Biochemist: The target is bacterial uS5, a protein of the small ribosomal subunit.

Target sequence: MSEKETAGLEEEVIKIYRVGHMEKGGRRLRYTAMVVVGDKNGTVGLGYGKANQVPAAVEKAVKIARKSAVKVARHGNTIPHQIMARYEASKVLLKPASSGTGVIAGPAVRAVLEAAGIKDILSKSFGTNNAKNLAKATWEGLKSLRSKEEVEGLRGVKLQ

Starting minibinder, 64 residues: DDDEPGEETVVIWLKPVVEGGKDYYNILVTVFIKNEPVPIKRPYKKVEVSKFREFLEKVEEILQ

Backbone model:
């Protein structure tokens, strides 16, 4: 059936916290879930959900994360080229790194990078440091990476 | 926009596992409490996928 497709998304990191909302339809307790899924082999997804109950918030976030999961370009245990990734007021610089460097990142950025299977990378965050925006910025950056083969296939020559 | 988090944050590490044709999760729950230097960690092995919603209801109780 689909026993090995779910095995492709081996780890999920779910961050859940309660928020007190008075503005959204009256007095309701809301929960926020941020979900990162990945197979540690180049596939990573990210989702975010809010609801009045934790299971509902998580279900929303998981559905989005699994649906958004894509294979991203890698070069060995690192990324193929540098990129400045952006989401709203957050920017994350991602730089390739040599074997043995490890993942140099704050918690939100690290969760996304590790789920994708990246083991050696340098990162630096700029702008607001809220975990949602940093994770989304990292996610957008990973999606925009191009492999050496993709670049060469598109143009037939190496770009600078 | 984002809301301010309360006193507690729960982080769940979830790893799908298949044994004997059945789907399970191995779960590590970490609870961060504001002004507490050491988080509380609790592992749960072989939680049936069908019981994950019930598990999350317990997480909600922690956050209440």
């Amino acid at each position: 059936m689909s026993e090995k497709e779910t095995a492709g998304l081996e780890e999920e990191v779910i961050k859940i916290y309660r928020v007190g909302h008075m503005e959204k339809g009256g007095r309701r307790l809301r929960y926020t879930a941020m979900v990162v899924v990945g197979d540690k082999n180049g596939t990573v997804g990210l989702g975010y959900g809010k609801a009045n109950q934790v299971p509902a918030a998580v279900e929303k976030a998981v559905k989005i994360a699994r649906k958004s999961a894509v294979k991203v370009a890698r070069h060995g245990n690192t990324i193929p080229h540098q990129i400045m990734a952006r989401y709203e007021a957050s920017k994350v610089l991602l730089k390739p790194a040599s074997s043995g460097t490890g993942v140099i990142a704050g918690p939100a950025v690290r969760a996304v990078l590790e789920a994708a299977g990246i083991k050696d990378i340098l990162s630096k965050s700029f702008g607001t440091n809220n975990a949602k925006n940093l994770a989304k910025a990292t996610w957008e950056g990973l999606k925009s990476l191009r492999s050496k083969e993709e670049v060469e296939g598109l143009r037939g020559v190496k770009l600078q | 926009d984002d809301d301010e988090p309360g006193e507690e944050t729960v982080v769940i590490w979830l790893k799908p596992v298949v044994e004997g044709g059945k789907d399970y999760y191995n779960i590590l729950v970490t609870v961060f409490i504001k002004n507490e230097p050491v988080p509380i960690k609790r592992p749960y092995k072989k939680v049936e996928v069908s019981k994950f919603r019930e598990f999350l209801e317990k997480v909600e109780e922690i956050l209440q």

Where does the binder sit?

Structural biologist: Its first strand pairs with a target strand, making backbone hydrogen bonds to E12, I14 and I16. Its helix lies against a neighbouring target patch formed by Y31, V54, P55 and V58. All structures here are modelled, and each effect on binding is a computed judgement of the interface, not a measurement.

Biochemist: Each trial swaps binder residues in the baseline, the best design so far. What happens with W13K, where the tryptophan rests on the target's E11 and V13?

Structural biologist: Predicted binding is improved, and W13K enters the baseline. The lysine keeps the V13 contact, and its positive charge probably suits the target's nearby glutamates.

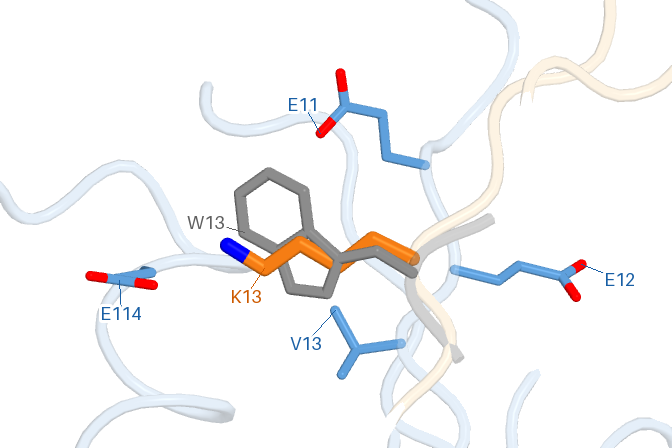
W13K is shown near target E11, E12, V13 and E114, with the old side chain gray, the new one orange and target residues blue. These views use one predicted model apiece and draw its polar contacts as dashes; only those that persist from model to model count as bonds in the text.

Biochemist: And L14K? The leucine pairs its backbone with target E12 and touches E12 and I14.

Structural biologist: Computed binding goes down sharply. The lysine hydrogen-bonds to the backbone of target E11 instead, and pairing with target I14 is also lost. A charge here seems to disturb the alignment of the strands.

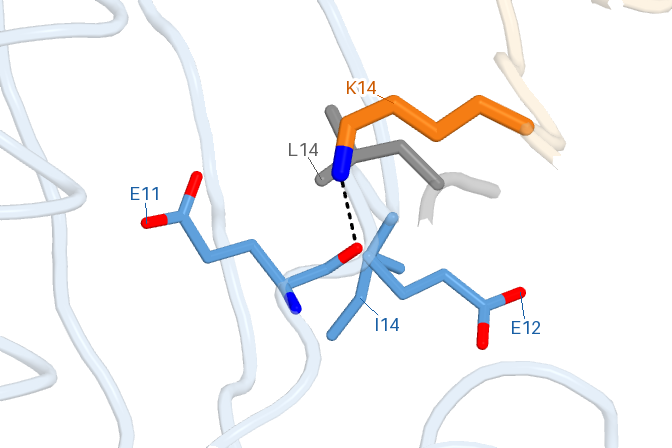
L14K is shown with target E11, E12 and I14.

Biochemist: In the binder's helix, L56 sits against target V54, P55 and V58. What does L56W do?

Structural biologist: Predicted binding is greatly reduced. Tryptophan keeps those contacts and also reaches target I14 and I16, so lost contact isn't the explanation. The large ring may crowd the site.

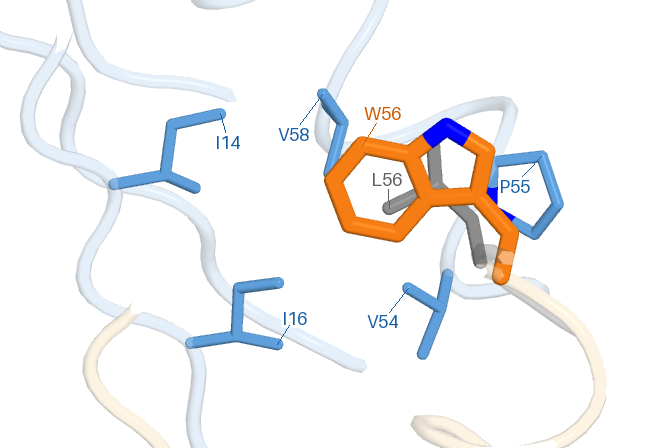
L56W is shown with target I14, I16, V54, P55 and V58.

Biochemist: What about F52N? That phenylalanine only grazes target I14.

Structural biologist: Computed binding drops steeply, and the binder can't be placed reliably. The ring may support the binder's own hydrophobic packing, which a small polar side chain would do poorly.

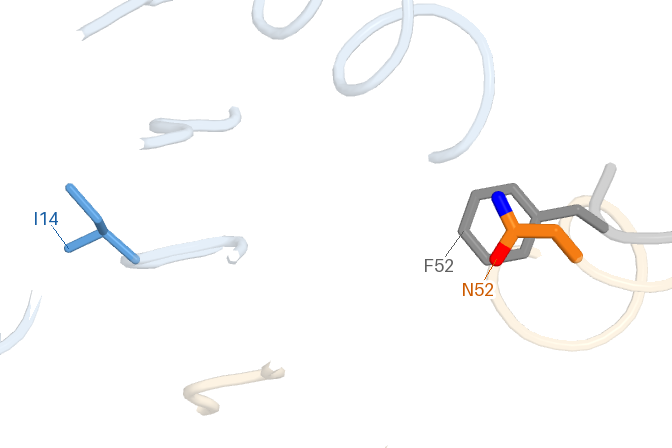
F52N is shown beside target I14.

Biochemist: Take K15A+V18Y+E60V. K15 touches target E11, and V18 has no lasting contact. E60 meets target Y31, Q53 and V54, hydrogen-bonding to the V54 backbone.

Structural biologist: Predicted binding is much reduced. The binder shifts, bringing its E57 against target P55, and neither A15 nor Y18 holds a contact. V60 still touches Y31 and V54 but can't make the hydrogen bond. That loss may matter, though this trial doesn't isolate it.

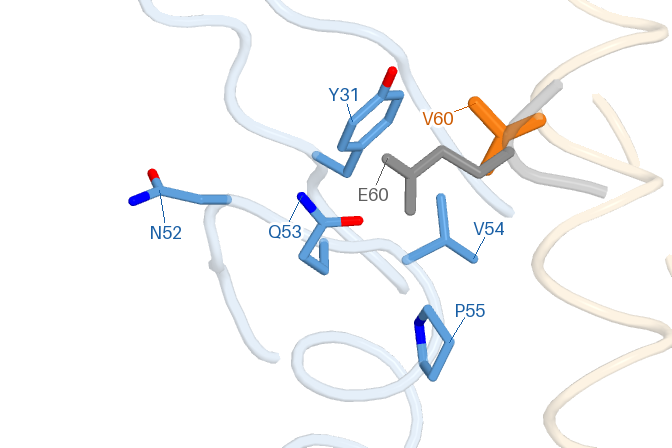
E60V is shown with target Y31, N52, Q53, V54 and P55.

Biochemist: How does L14F+F52S+L63M fare? L14 and F52 both reach target I14, while L63 lies on target I16, Y17 and Y31 and bonds through its backbone to R18.

Structural biologist: Computed binding goes far down, with no dependable bound arrangement. Losing the ring at 52 could be enough, judging by F52N, but the other swaps may contribute.

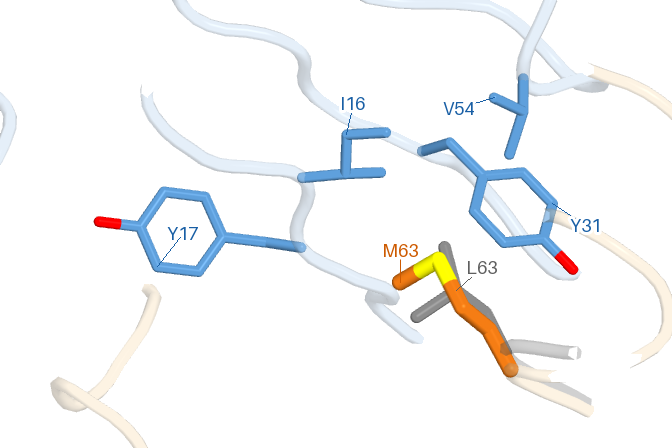
L63M is shown with target I16, Y17, Y31 and V54.

Biochemist: And K13H+L14A+K15H? On the target, K13 touches V13, L14 touches E12 and I14, and the binder's K15 touches E11.

Structural biologist: Predicted binding is essentially unchanged, so the baseline stays. The histidines keep the lysines' contacts, and binder Y25 gains a hydrogen bond to target E12. A14 gives up the side-chain packing but retains the backbone pairing, which suggests the pairing matters more there.

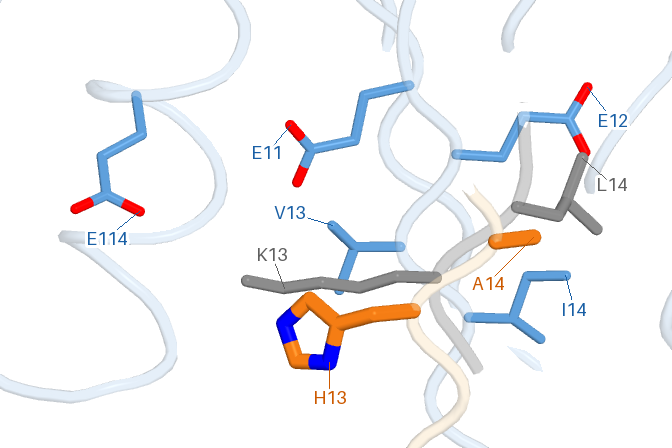
L14A and K13H are shown with target E11, E12, V13, I14 and E114.

Biochemist: What does L56H do in place of the leucine on target V54, P55 and V58?

Structural biologist: It sends computed binding sharply down and leaves the binder's position uncertain. A polar ring is probably a poor match for that nonpolar patch.

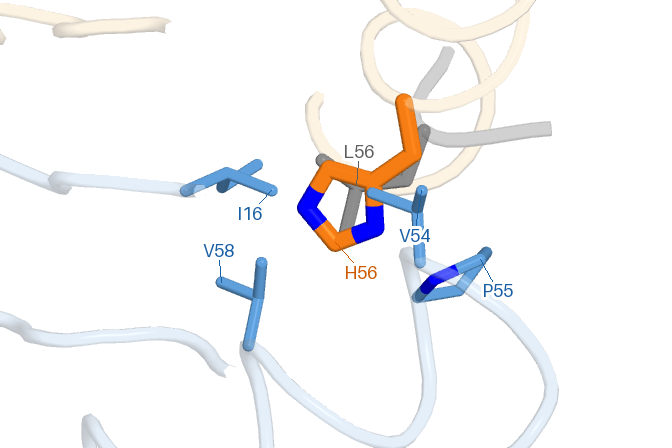
L56H is shown with target I16, V54, P55 and V58.

Biochemist: Consider D3G+E4K+L56Y. D3 touches target V19 and forms a salt bridge with K50, E4 brushes target R18, and L56 covers the same patch.

Structural biologist: Predicted binding is strongly reduced. G3 and K4 only skim target K15. Y56 stays on the patch, but the binder's strand slips, pairing with target V13 and E11 instead of I14 and E12. Tyrosine's bulk or the loop's lost negative charge could be responsible.

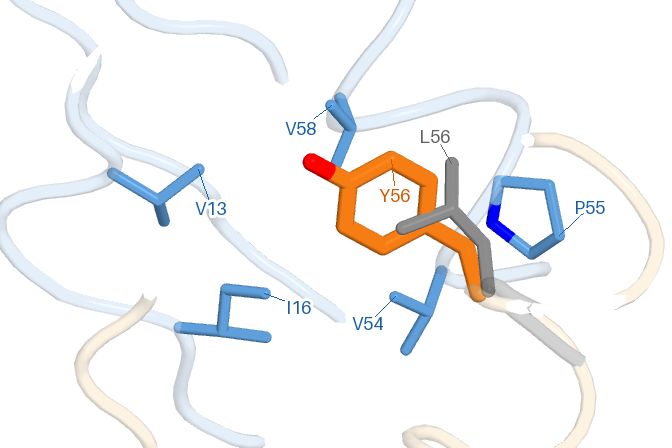
L56Y is shown with target V13, I16, V54, P55 and V58.

Biochemist: What about F52Q, at that light contact with target I14?

Structural biologist: Computed binding goes down, though less than with asparagine. Glutamine makes no persistent target contact, again suggesting that this position needs a hydrophobic side chain.

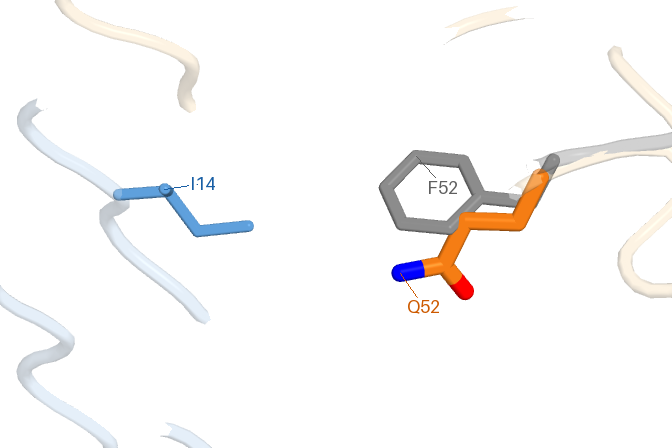
F52Q is shown beside target I14.

Biochemist: Y25, in the binder's second strand, just reaches target R66. How does Y25E come out?

Structural biologist: Predicted binding is heavily reduced, and no trustworthy placement emerges. So faint a contact doesn't explain that. Perhaps tyrosine supports the binder's fold, or glutamate is repelled by target E12.

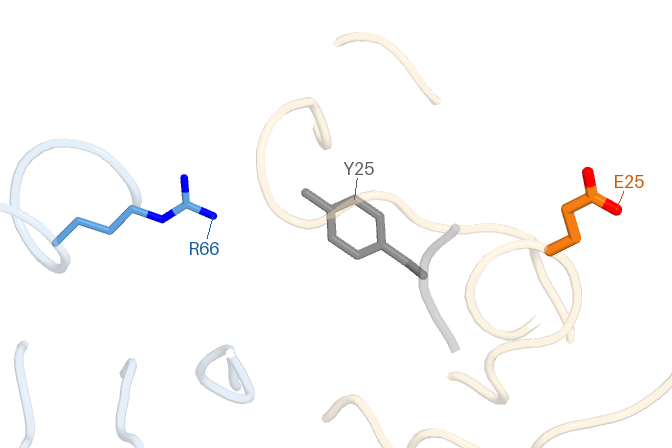
Y25E is shown near target R66, with the variant laid onto the earlier design's pose.

Biochemist: And I12M+K15G+E57Q? I12 pairs with target I14, K15 touches target E11, and E57 grazes target P55.

Structural biologist: Computed binding falls a long way, leaving the complex poorly defined. Glycine could loosen the pairing strand, but the effects of the three swaps can't be separated.

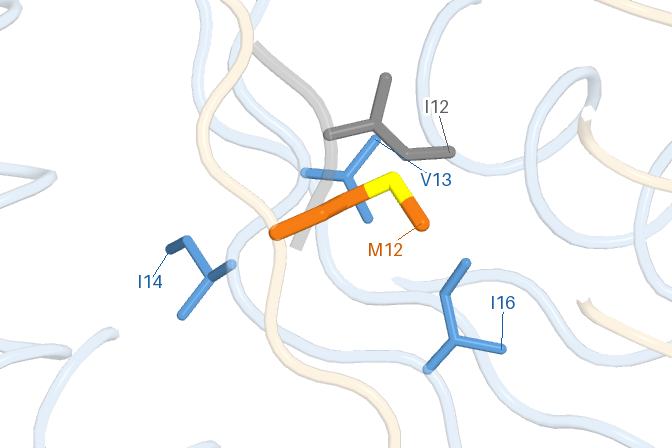
I12M is shown with target V13, I14 and I16.

Biochemist: What does I12K do alone, at that backbone pairing with target I14?

Structural biologist: Predicted binding is severely reduced, with no convincing fit to the target. Lysine probably brings a charge too close to the target's nonpolar I14 and I16.

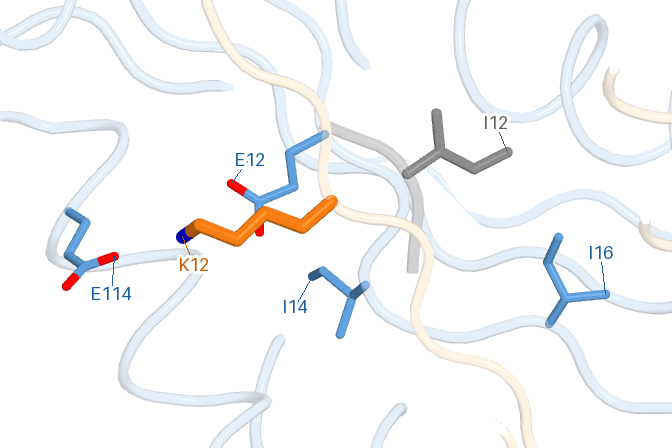
I12K is shown with target E12, I14, I16 and E114.

Biochemist: And I12L, replacing the same isoleucine opposite target I14?

Structural biologist: Computed binding goes up, so I12L joins W13K in the baseline. Leucine keeps the pairing and nestles against target I14 and I16, although binder T9 loses target Y17 and binder K13 loses target V13. Branching farther from the backbone may fit this surface better.

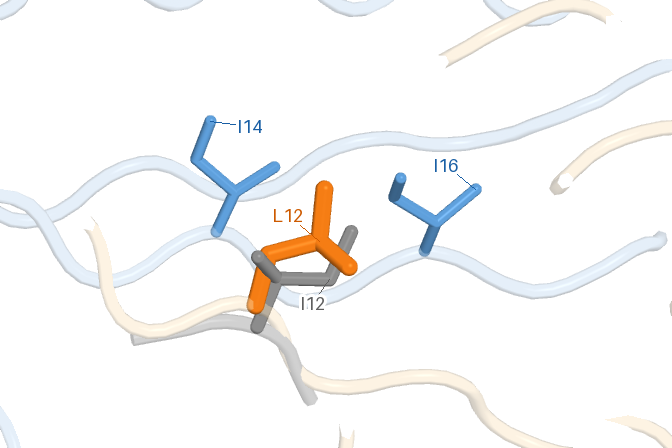
I12L is shown with target I14 and I16.

Biochemist: How about E8K+V29M+V38N? E8 lightly touches target I16 and Y17, and neither valine has a regular target contact.

Structural biologist: Predicted binding is improved, and all three are carried forward. K8 only brushes target Y17 and R18, while M29 and N38 make no stable contact. Binder G6 gains backbone pairing with target R18, and T9 regains Y17. The benefit may be indirect, and no single swap can take the credit.

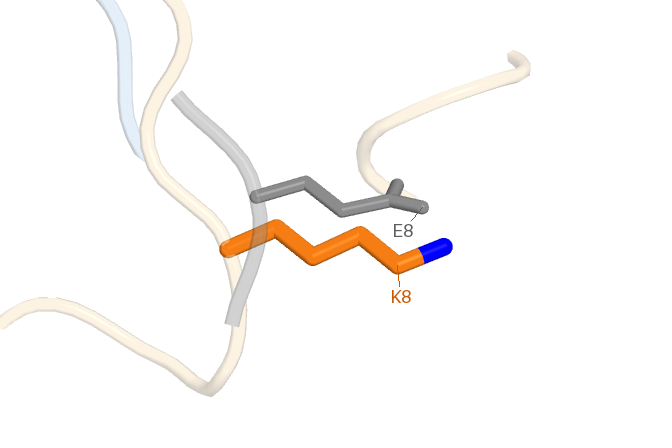
E8K is shown with no target residue close enough to be drawn.

Biochemist: Binder L12 now pairs with target I14 and rests on I16. What happens with L12F?

Structural biologist: Computed binding goes down. Phenylalanine keeps both contacts, and binder V59 picks up target V54, but E60 loses target Q53 and Q64 loses its backbone hydrogen bond to target R18. The larger ring may nudge the helix.

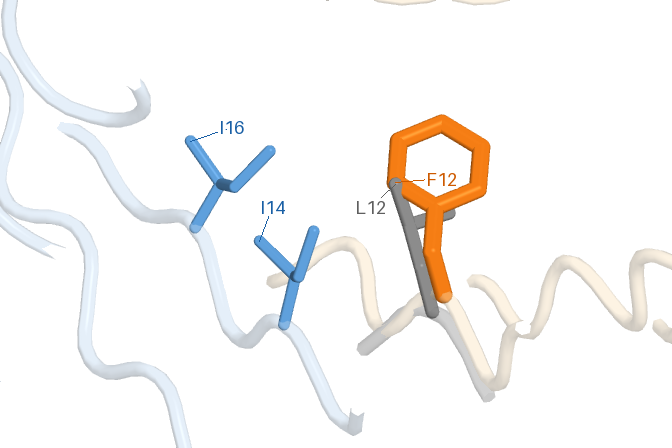
L12F is shown with target I14 and I16.

Biochemist: Take D2Y+D23W+L56E. D2 forms a salt bridge with target K50, D23 has no lasting contact, and L56 lies on target V54, P55 and V58.

Structural biologist: Predicted binding is greatly reduced. Y2 merely skims target V19, G20 and H21, W23 holds no contact, and E56 loses V54. The strand pairing also slips from target I14 to V13. Charge on the nonpolar patch is a plausible cause, as is the missing salt bridge.

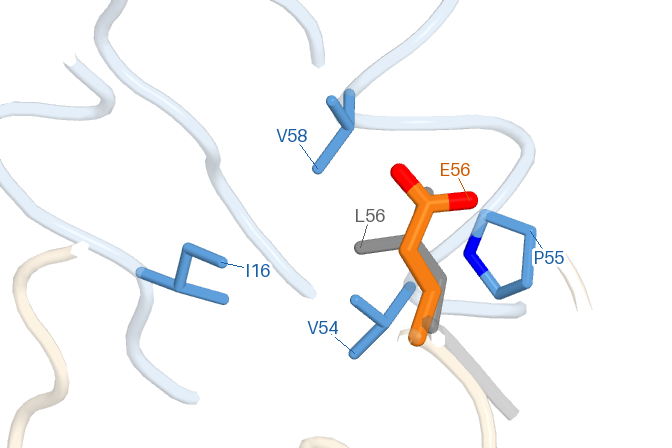
L56E is shown with target I16, V54, P55 and V58.

Biochemist: What about L12E+L14E+L63Y? The first two leucines pair with target I14 and E12, and L63 touches target I16, Y17 and Y31.

Structural biologist: Computed binding goes steeply down, and the binder's location is unclear. Two glutamates facing a nonpolar and acidic stretch are probably unfavorable, though the tyrosine could contribute too.

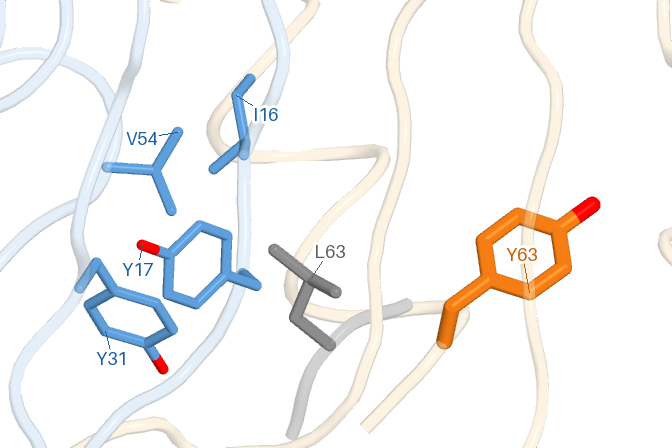
L63Y is shown with target I16, Y17, Y31 and V54, with the variant laid onto the earlier design's pose.

Biochemist: And D2N+V10K+D23P? D2 bridges to target K50, V10 pairs with target I16, and D23 has no regular partner on the target.

Structural biologist: Predicted binding is much reduced. N2 loses the salt bridge and just grazes target V19, K10 keeps the pairing, and P23 makes no lasting contact. Binder Q64 also loses its bond to target R18. The altered charges, or proline distorting the second strand, might explain it.

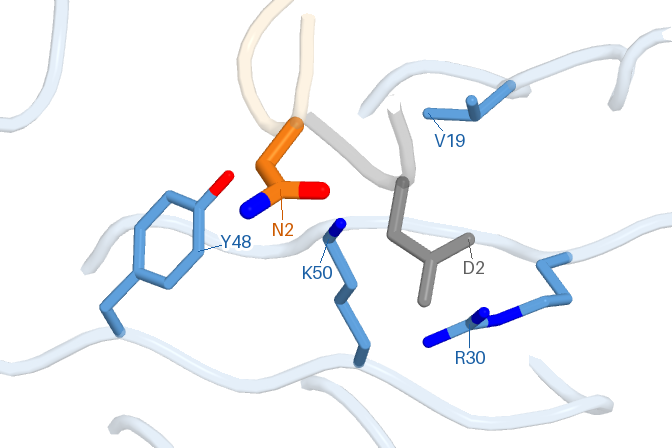
D2N is shown with target V19, R30, Y48 and K50.

Biochemist: Which design ranks best overall?

Structural biologist: The one carrying E8K+I12L+W13K+V29M+V38N. Its predicted binding is greatly improved over the start, and its interface is modelled with confidence, including a salt bridge from binder K13 to target E11.

Final sequence: DDDEPGEKTVVLKLKPVVEGGKDYYNILMTVFIKNEPNPIKRPYKKVEVSKFREFLEKVEEILQ

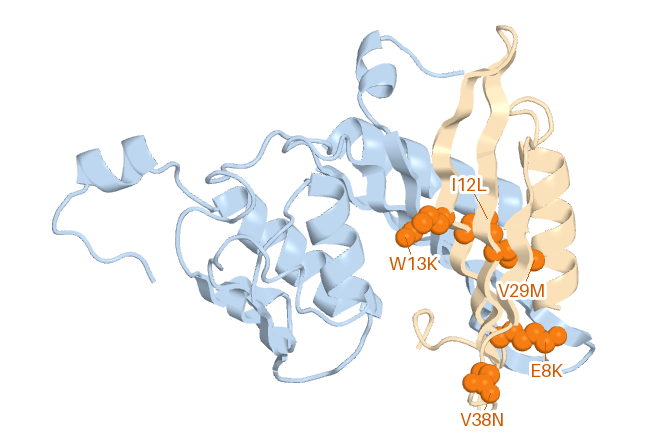
The whole final complex is shown with the target pale blue, the binder pale orange and side chains that differ from the start as orange spheres.

Biochemist: So what does this target want from a binder?

Structural biologist: The predictions favor a strand held in register, with binder positions 10, 12 and 14 pairing with target I16, I14 and E12. Leucine does best among the residues tried at 12, and lysine is preferred to tryptophan at 13, beside target E11. Position 14 suits leucine and accepts alanine in one combination.

On the binder's helix, they favor leucine at 56 against target V54, P55 and V58, and phenylalanine at 52 despite its modest contact. Binder Y25 is likewise worth keeping. The best design also retains E60 bonded to the target's V54 backbone, L63 on target Y31, and acidic D2 and D3 near target K50, though no trial tests those singly.

The predictions argue against charge at 12 or 14, polar replacements at 52, bulky or polar side chains at 56, and an aromatic ring in place of leucine at 12.